Shaping a nanobody interface against a 7-methyl-GTP pyrophosphatase

The target was 7-methyl-GTP pyrophosphatase from Photobacterium profundum, possibly one domain of it: MTQPLLLASTSPFRKVLLDKFQYPFETANPNTDESSFSGESAEALVQRLAEQKAKACGNNYPEHLIIGSDQVCVINGKIIGKPHTVENACLQLKAASGQIVTFYTGLCLYNAKTGQSDVICEPFHVHFRQLTEQEIERYIEREMPLYCAGSFMCEGLGIALFNKLEGRDPNTLIGLPLIALREMLEKQGISIL

The starting binder was a 123-residue nanobody: EVQLVESGGGLVKPGGSLRLSCAASGFTFGIGQMAWFRQAPGKEREFVSAIFDDGNTQYARSVKGRFTISRDNAKNSLYLQMNSLRAEDTAVYYCAARQLDTDGAGYPGPFYWGQGTLVTVSS

Predicted structure:
Amino acid sequence: MTQPLLLASTSPFRKVLLDKFQYPFETANPNTDESSFSGESAEALVQRLAEQKAKACGNNYPEHLIIGSDQVCVINGKIIGKPHTVENACLQLKAASGQIVTFYTGLCLYNAKTGQSDVICEPFHVHFRQLTEQEIERYIEREMPLYCAGSFMCEGLGIALFNKLEGRDPNTLIGLPLIALREMLEKQGISIL
Amino acid sequence: EVQLVESGGGLVKPGGSLRLSCAASGFTFGIGQMAWFRQAPGKEREFVSAIFDDGNTQYARSVKGRFTISRDNAKNSLYLQMNSLRAEDTAVYYCAARQLDTDGAGYPGPFYWGQGTLVTVSS
């Protein structure tokens, strides 16, 4: 008996990623508080929030396997949000220049029927080349990435900012670790293939 | 289907004014960033102005103080009031918009683009 699958996310991009499995699922708004706790590490934060999102849908979907996810961007050991201004975007890209920017993505598969929860954190490393001030200014003018954490987008012009991209799964960078999710689903009796 | 339809372009004398409009439809999760870009013949498409769902606005240096961006979220419409127009403002003006994504670190996805409206500033 195969449980139905739910994505606890309003992200159109996470929906597109999950569609790659070609396996039926529903979506729902988890409507959870995404605030961090004082002193909470990036890894702890994304795991807690991924699990919160999945569990928040449990009462309305009590027979489902429920997927929750959350992601933060880390530069120089600090969780970095959206810059909202050109000045903040310049500061974020100056801080990223010549550094490794890490995205931590939490993933939870919650079995609402059994109460079992499987949670991980998967990193993705973006290796920035050394950037001049002029390159940073030109990039911001052309992409206007003011609502992207870390002030860049890998899939657009941002590819010109990097030495390499390093991680298990490129889908993790966008927001949903699919290779890891396949492993979790297998443990719950869902074979994608 | 996402659609962006610009209007309000035309011929205007230097120092004059025009107001551009853009009607957006088909955004299932709402509209995040909206923007105006422009492209003169033989030149790169360049940023003009952006407005975000929270009301934050940004302007290119070449238009700051002369152009005003606004949006009407109830109508999914974007506007650009262009004052003190100069010959170098002559271009095709494009409306652009990104999906709203509130669940994550902010991967807003690519811009969707309108087909453009021509603004000519000439004596």

The target site included a loop bearing M144, L146 and Y147, a stretch around S11 and F13, and a polar region containing R14, K53, Q71 and K82. The binder met it mainly through its CDR2 and CDR3 loops. Numbering is sequential along each chain and follows no antibody scheme. All structures and binding outcomes were computed, and none was tested experimentally.

1. Q58E/L100E changed binder Q58, which rested against target M144 and L146, and binder L100, which grazed target P12. This form was predicted to perform on a par with the starting design. E58 added contact with target V86, while E100 stayed at the margin. The new charges apparently found little to pair with, and neither was kept.

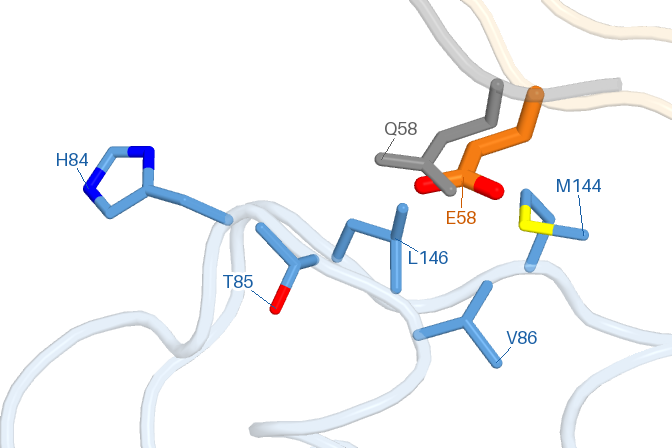
Q58E is shown with the old side chain gray, the new one orange, and target H84, T85, V86, M144 and L146 blue. Throughout, dashed lines are the polar contacts of just the one model drawn; the text follows the consensus of the predictions, so the two can differ.

2. F29S/A105S replaced binder F29 in CDR1, which lay on target P12, and binder A105 in CDR3, which lay on target Q71. In the model, the pair rendered the binder no more or less sticky, and it was dropped. Both serines made only glancing contacts, suggesting that the original packing was dispensable or compensated elsewhere.

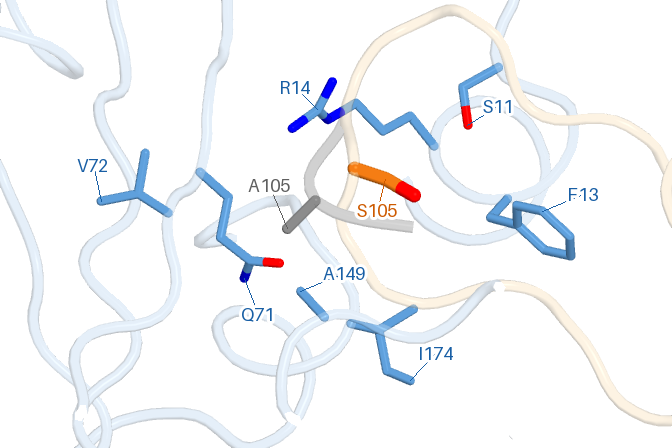
A105S is shown with target F13, R14, Q71 and I174.

3. N56K/P108I altered binder N56, hydrogen-bonded to the backbone of target H84, and binder P108, which touched target C148. Once both were introduced, the predicted interaction weakened. K56 had no stable partner, and I108 lay against target K82 and Y147. The lost hydrogen bond may have mattered, but neither substitution was tested alone.

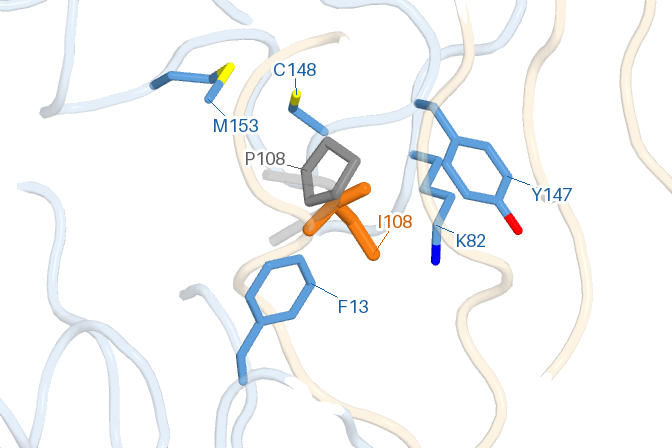
P108I is shown with target K82, Y147 and C148.

4. N56K/D103Y combined the same lysine with a change at binder D103, which formed salt bridges to target R14 and K53. The pair greatly weakened predicted binding. No reliable bound arrangement emerged, so new contacts could not be read. Removing a carboxylate from two positive partners was a plausible cause, although N56K may have contributed.

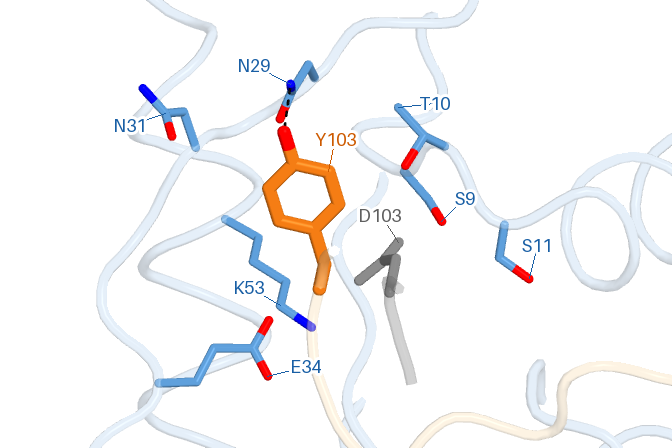
D103Y is shown with target S9, S11, E34 and K53.

5. Q58E/T102Y changed binder Q58, beside target M144 and L146, and binder T102, which skimmed target T10. Predicted binding improved, making this the best design so far. E58 reached target V86, and the Y102 backbone hydrogen-bonded to target K82. Binder L100 settled on target Y147, while binder A105 gained a backbone hydrogen bond to target Q71. Since variant 1 also carried Q58E without benefit, tyrosine may have helped by reseating CDR3. Both substitutions were carried forward.

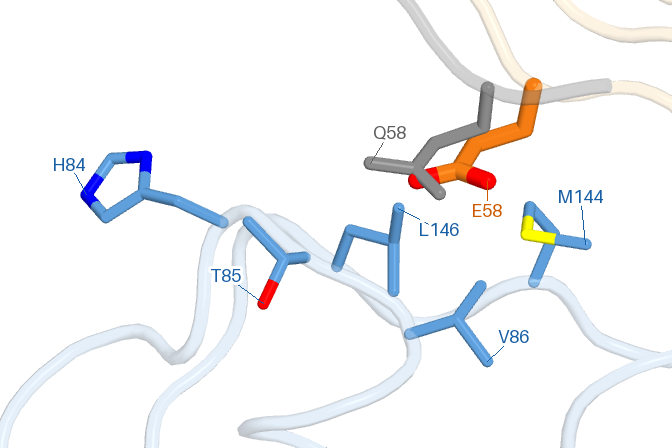
Q58E is shown with target V86, M144 and L146.

6. L100F/Y102T enlarged binder L100, on target Y147, and reverted binder Y102, whose backbone bonded to target K82. With these applied, binding was expected to be reduced. F100 still met target Y147, but T102 made only faint contacts, and binder A105 lost its bond to target Q71. This fitted a role for tyrosine in positioning the loop, without excluding a cost from F100.

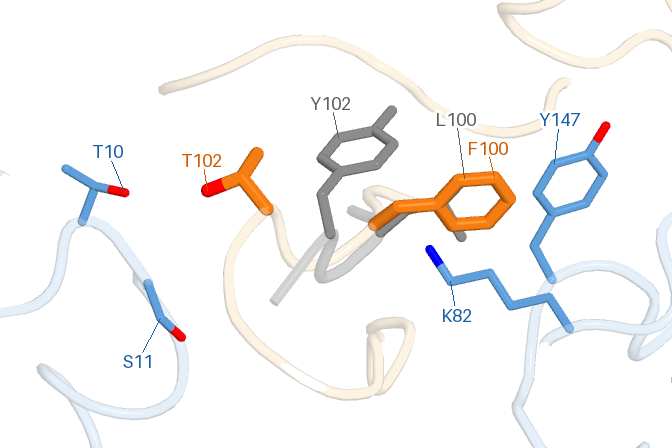
L100F/Y102T is shown with target T10, S11, K82 and Y147.

7. P108S replaced the binder proline that sat against target C148 and M153. This form was predicted to outperform the best design so far and was adopted. S108 retained contact with target M153, the backbone of binder G104 bonded to target K82, and binder Y107 gained packing against target F13. Removing proline's backbone constraint probably let neighboring residues fit better.

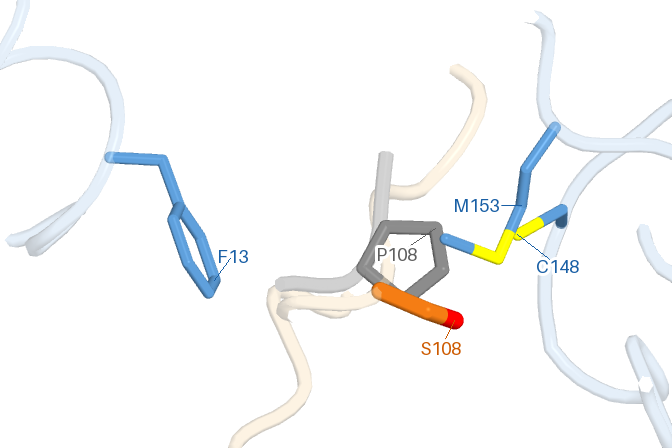
P108S is shown with target F13, C148 and M153.

8. D101V removed a binder aspartate that hydrogen-bonded to target S11 and touched target F13. It rendered the modelled binder far less sticky. V101 met target Y147 instead, while binder L100 lost that contact and binder Y102 lost its bond to target K82. Valine's side chain cannot hydrogen-bond, so the loop likely lost a polar anchor.

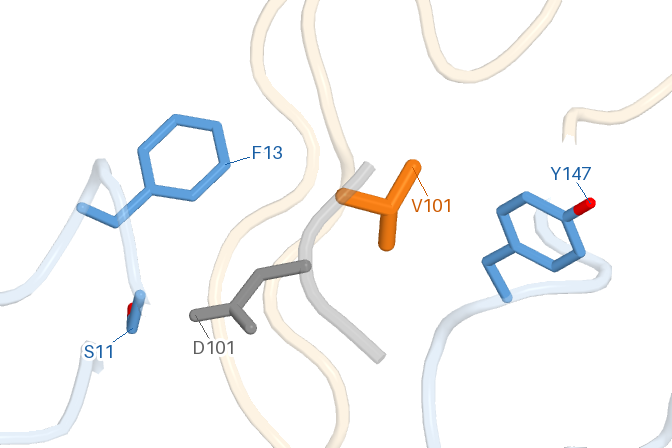
D101V is shown with target S11, F13 and Y147.

9. R98M/D103E changed two salt-bridging binder residues: R98, paired with target E143, and D103, paired with target R14 and K53. Once they were introduced, the computed interaction weakened sharply, and the binder shifted. E103 kept both salt bridges, whereas M98 lay against target Y147 and M153 with no charge pairing. Losing arginine was a likely cause, though the longer acid could also have displaced the loop.

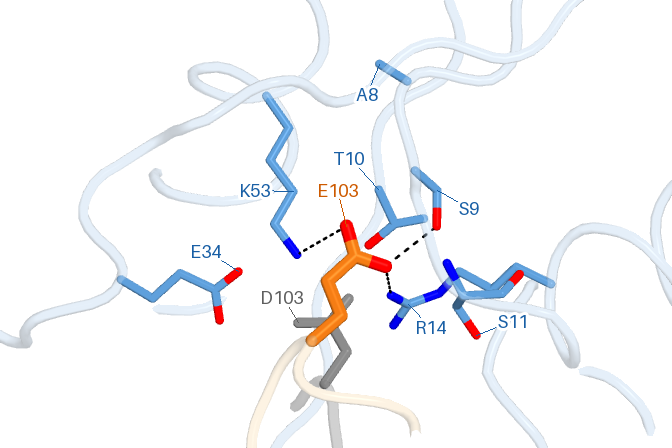
D103E is shown with target S9, R14, E34 and K53.

10. F29S/Y102R altered binder F29, on target P12, and binder Y102, which bonded to target K82 and now leaned on target Y147. The pair weakened predicted binding. S29 still touched target P12, but R102 gave up both tyrosine contacts and merely brushed target E34. A flexible cation seemed a poor replacement for the aromatic ring.

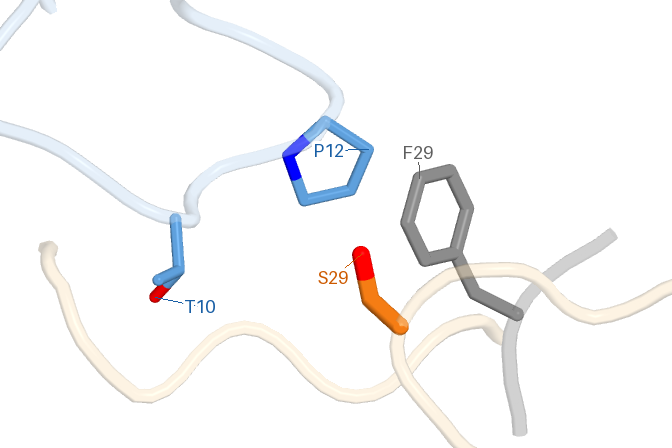
F29S is shown with target T10 and P12.

11. A105S changed a binder alanine that nestled against target Q71, V72 and F103 and made backbone hydrogen bonds with target Q71 and A149. Predicted binding was essentially unaffected, and alanine stayed. S105 made only light contacts, but new hydrogen bonds from binder D101 to target K82 and binder D103 to target S9 may have compensated.

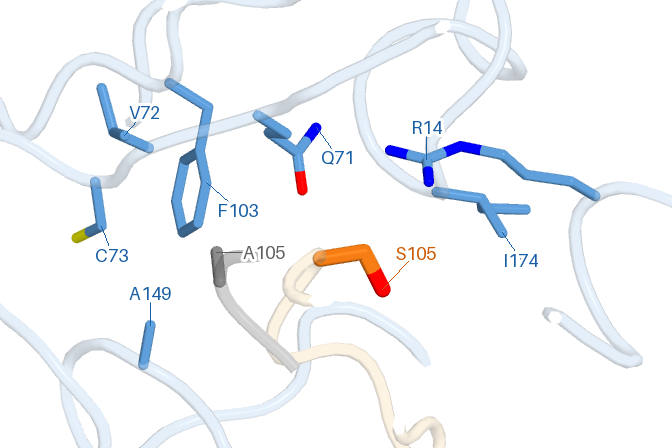
A105S is shown with target Q71, V72, F103 and A149.

12. A105F put a large ring in place of that same alanine, beside target Q71, V72 and F103. With it applied, modelled binding was reduced. F105 preserved both backbone bonds but lost contact with target F103, and binder E58 lost its hold on target V86. The extra bulk was probably accommodated at a cost elsewhere in the interface.

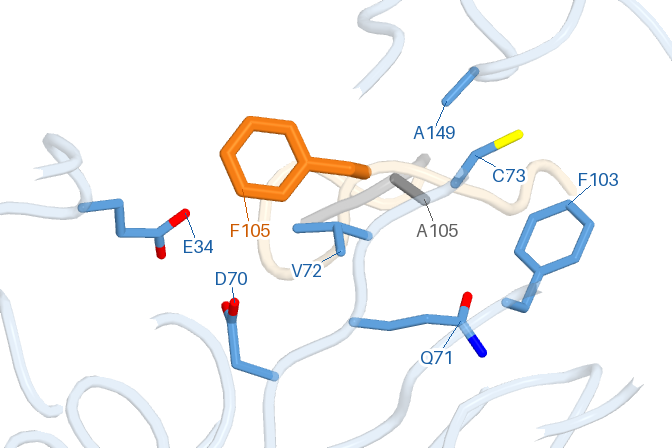
A105F is shown with target Q71, V72, F103 and A149.

13. Y102P replaced the binder tyrosine that engaged target K82 and Y147. This form was predicted to perform worse than the best design so far. P102 touched target P12 instead, and binder L100 again left target Y147. Like threonine and arginine, proline apparently failed to support the loop arrangement seen with tyrosine.

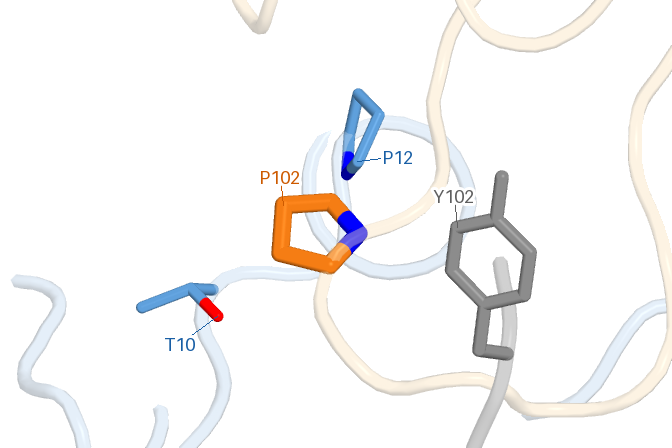
Y102P is shown with target T10 and P12, with the old binder overlaid on the new pose.

14. D101Y/D103K removed two binder acids: D101, bonded to target S11, and D103, paired with target R14 and K53. In the prediction, this left the binder far less sticky, with no dependable placement on the target. Lysine would plausibly repel the two positive target residues, while tyrosine might disrupt the serine contact. Their effects could not be separated.

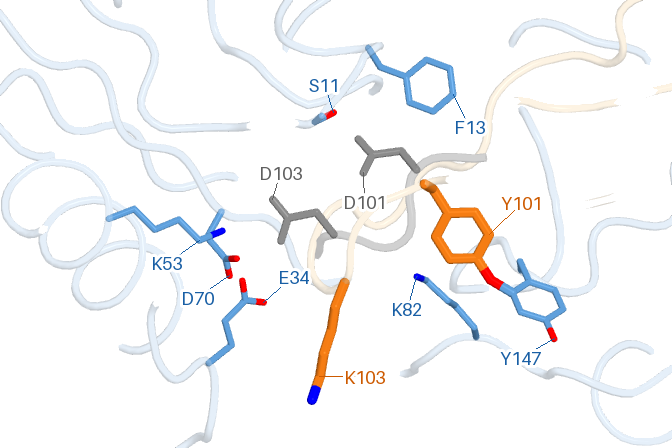
D101Y/D103K is shown with target S11, F13, E34, K53 and D70.

15. R98I/S108F changed binder R98, which held target E143 and the target M144 backbone, and binder S108, on target M153. Once both were introduced, the predicted interaction weakened greatly, and the binder moved. I98 scarcely reached target M153, while F108 contacted target F13, Y147, C148 and M153. As in variant 9, added hydrophobic contact did not appear to replace arginine's polar bonds.

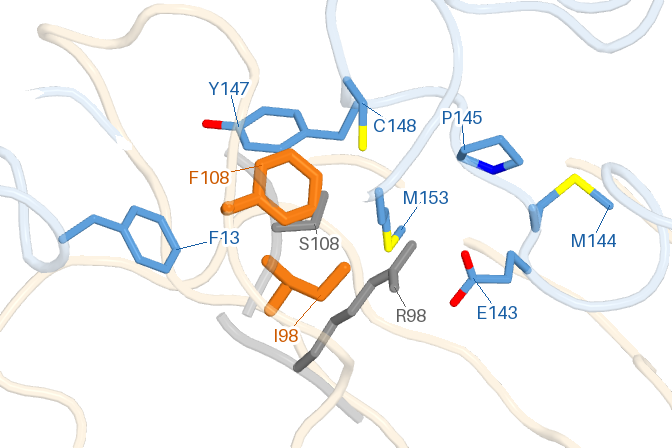
R98I/S108F is shown with target E143, M144, Y147 and M153.

16. A105S/S108F altered binder A105, beside target Q71, and binder S108, beside target M153. The pair left predicted binding about where it was and was not kept. S105 hydrogen-bonded to target Q71, and F108 spread across target E143, P145, C148 and M153. Losses elsewhere, including the bond from binder E58 to the target V86 backbone, may have offset these gains.

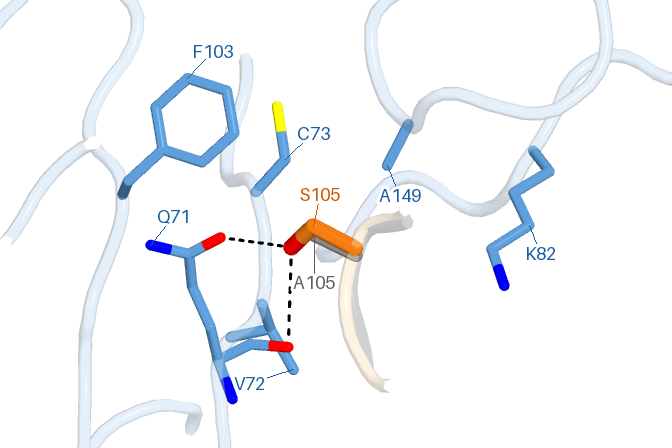
A105S is shown with target Q71, K82, F103 and A149.

17. F29S/S108F changed binder F29, on target P12, and binder S108, on target M153. Predicted binding improved slightly, and both substitutions were retained. S29 had no lasting contact, while F108 covered target E143, P145, C148 and M153, and binder Y107 gained contact with target M153. Broader packing may explain the small gain, but neither substitution was isolated.

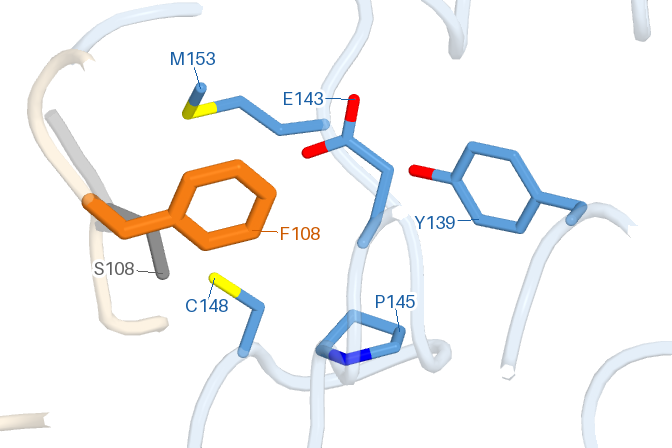
S108F is shown with target E143, P145, C148 and M153.

18. G106D/F108N replaced binder G106, which lightly touched target K82, Y147 and C148, and binder F108, on the patch around target M153. With these applied, binding was expected to fall steeply. The binder shifted, with D106 bonding to the backbones of target V72, C73 and A149, and N108 to that of target Y147. Binder D54 and N56 lost hydrogen bonds. Crowding at the former glycine, loss of the ring, or both could have been responsible.

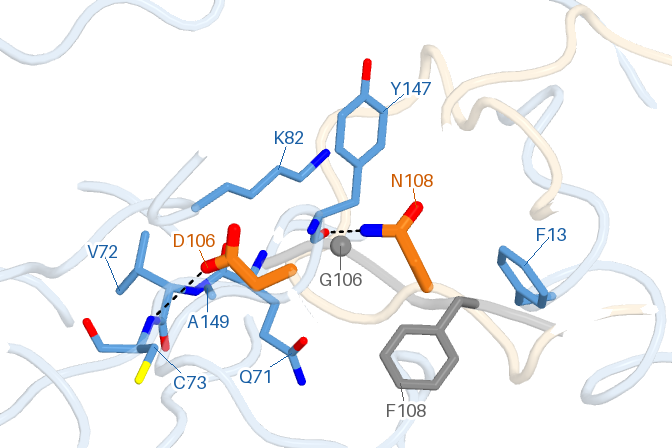
G106D/F108N is shown with target V72, C73, Y147 and A149.

The best design overall was variant 17, which carried F29S/Q58E/T102Y/P108F relative to the start. It was predicted to bind far better than the starting nanobody, with a confidently modelled interface.

Its sequence was: EVQLVESGGGLVKPGGSLRLSCAASGFTSGIGQMAWFRQAPGKEREFVSAIFDDGNTEYARSVKGRFTISRDNAKNSLYLQMNSLRAEDTAVYYCAARQLDYDGAGYFGPFYWGQGTLVTVSS

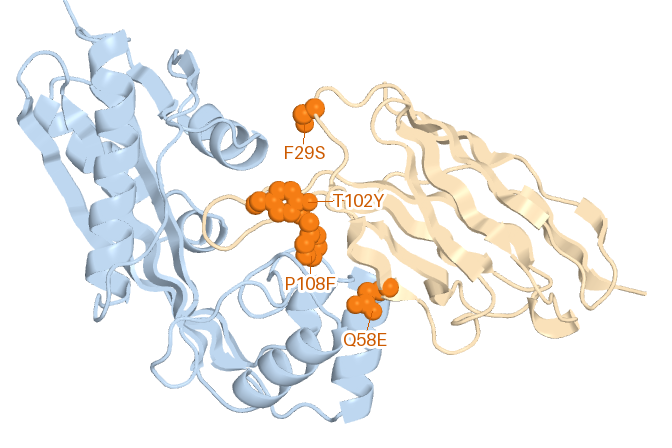
The final complex is shown with the target pale blue, the binder pale orange, and side chains differing from the start as orange spheres.

The predictions favored three polar anchors in the binder's CDR3: arginine at 98 for target E143, aspartate at 101 for target S11, and aspartate at 103 for target R14 and K53. Of these, only D101 was tested alone. Around them, the preferred binder had tyrosine at 102 against target Y147, a small residue at 105 beside target Q71, and probably glycine at 106. At binder position 108, serine outperformed proline, and phenylalanine suited the patch around target M153 when binder R98 remained.

In the final model, binder F47, F52, E58 and L100 packed along target M144, L146 and Y147, while binder D54 and N56 hydrogen-bonded to target Y147. Binder Y107 lay against target F13, M153 and I174 and bonded to target E155. The predictions argued against hydrophobic replacements at binder 98 or 101, removing the negative charge at 103, giving up tyrosine at 102, and placing a bulky ring at 105.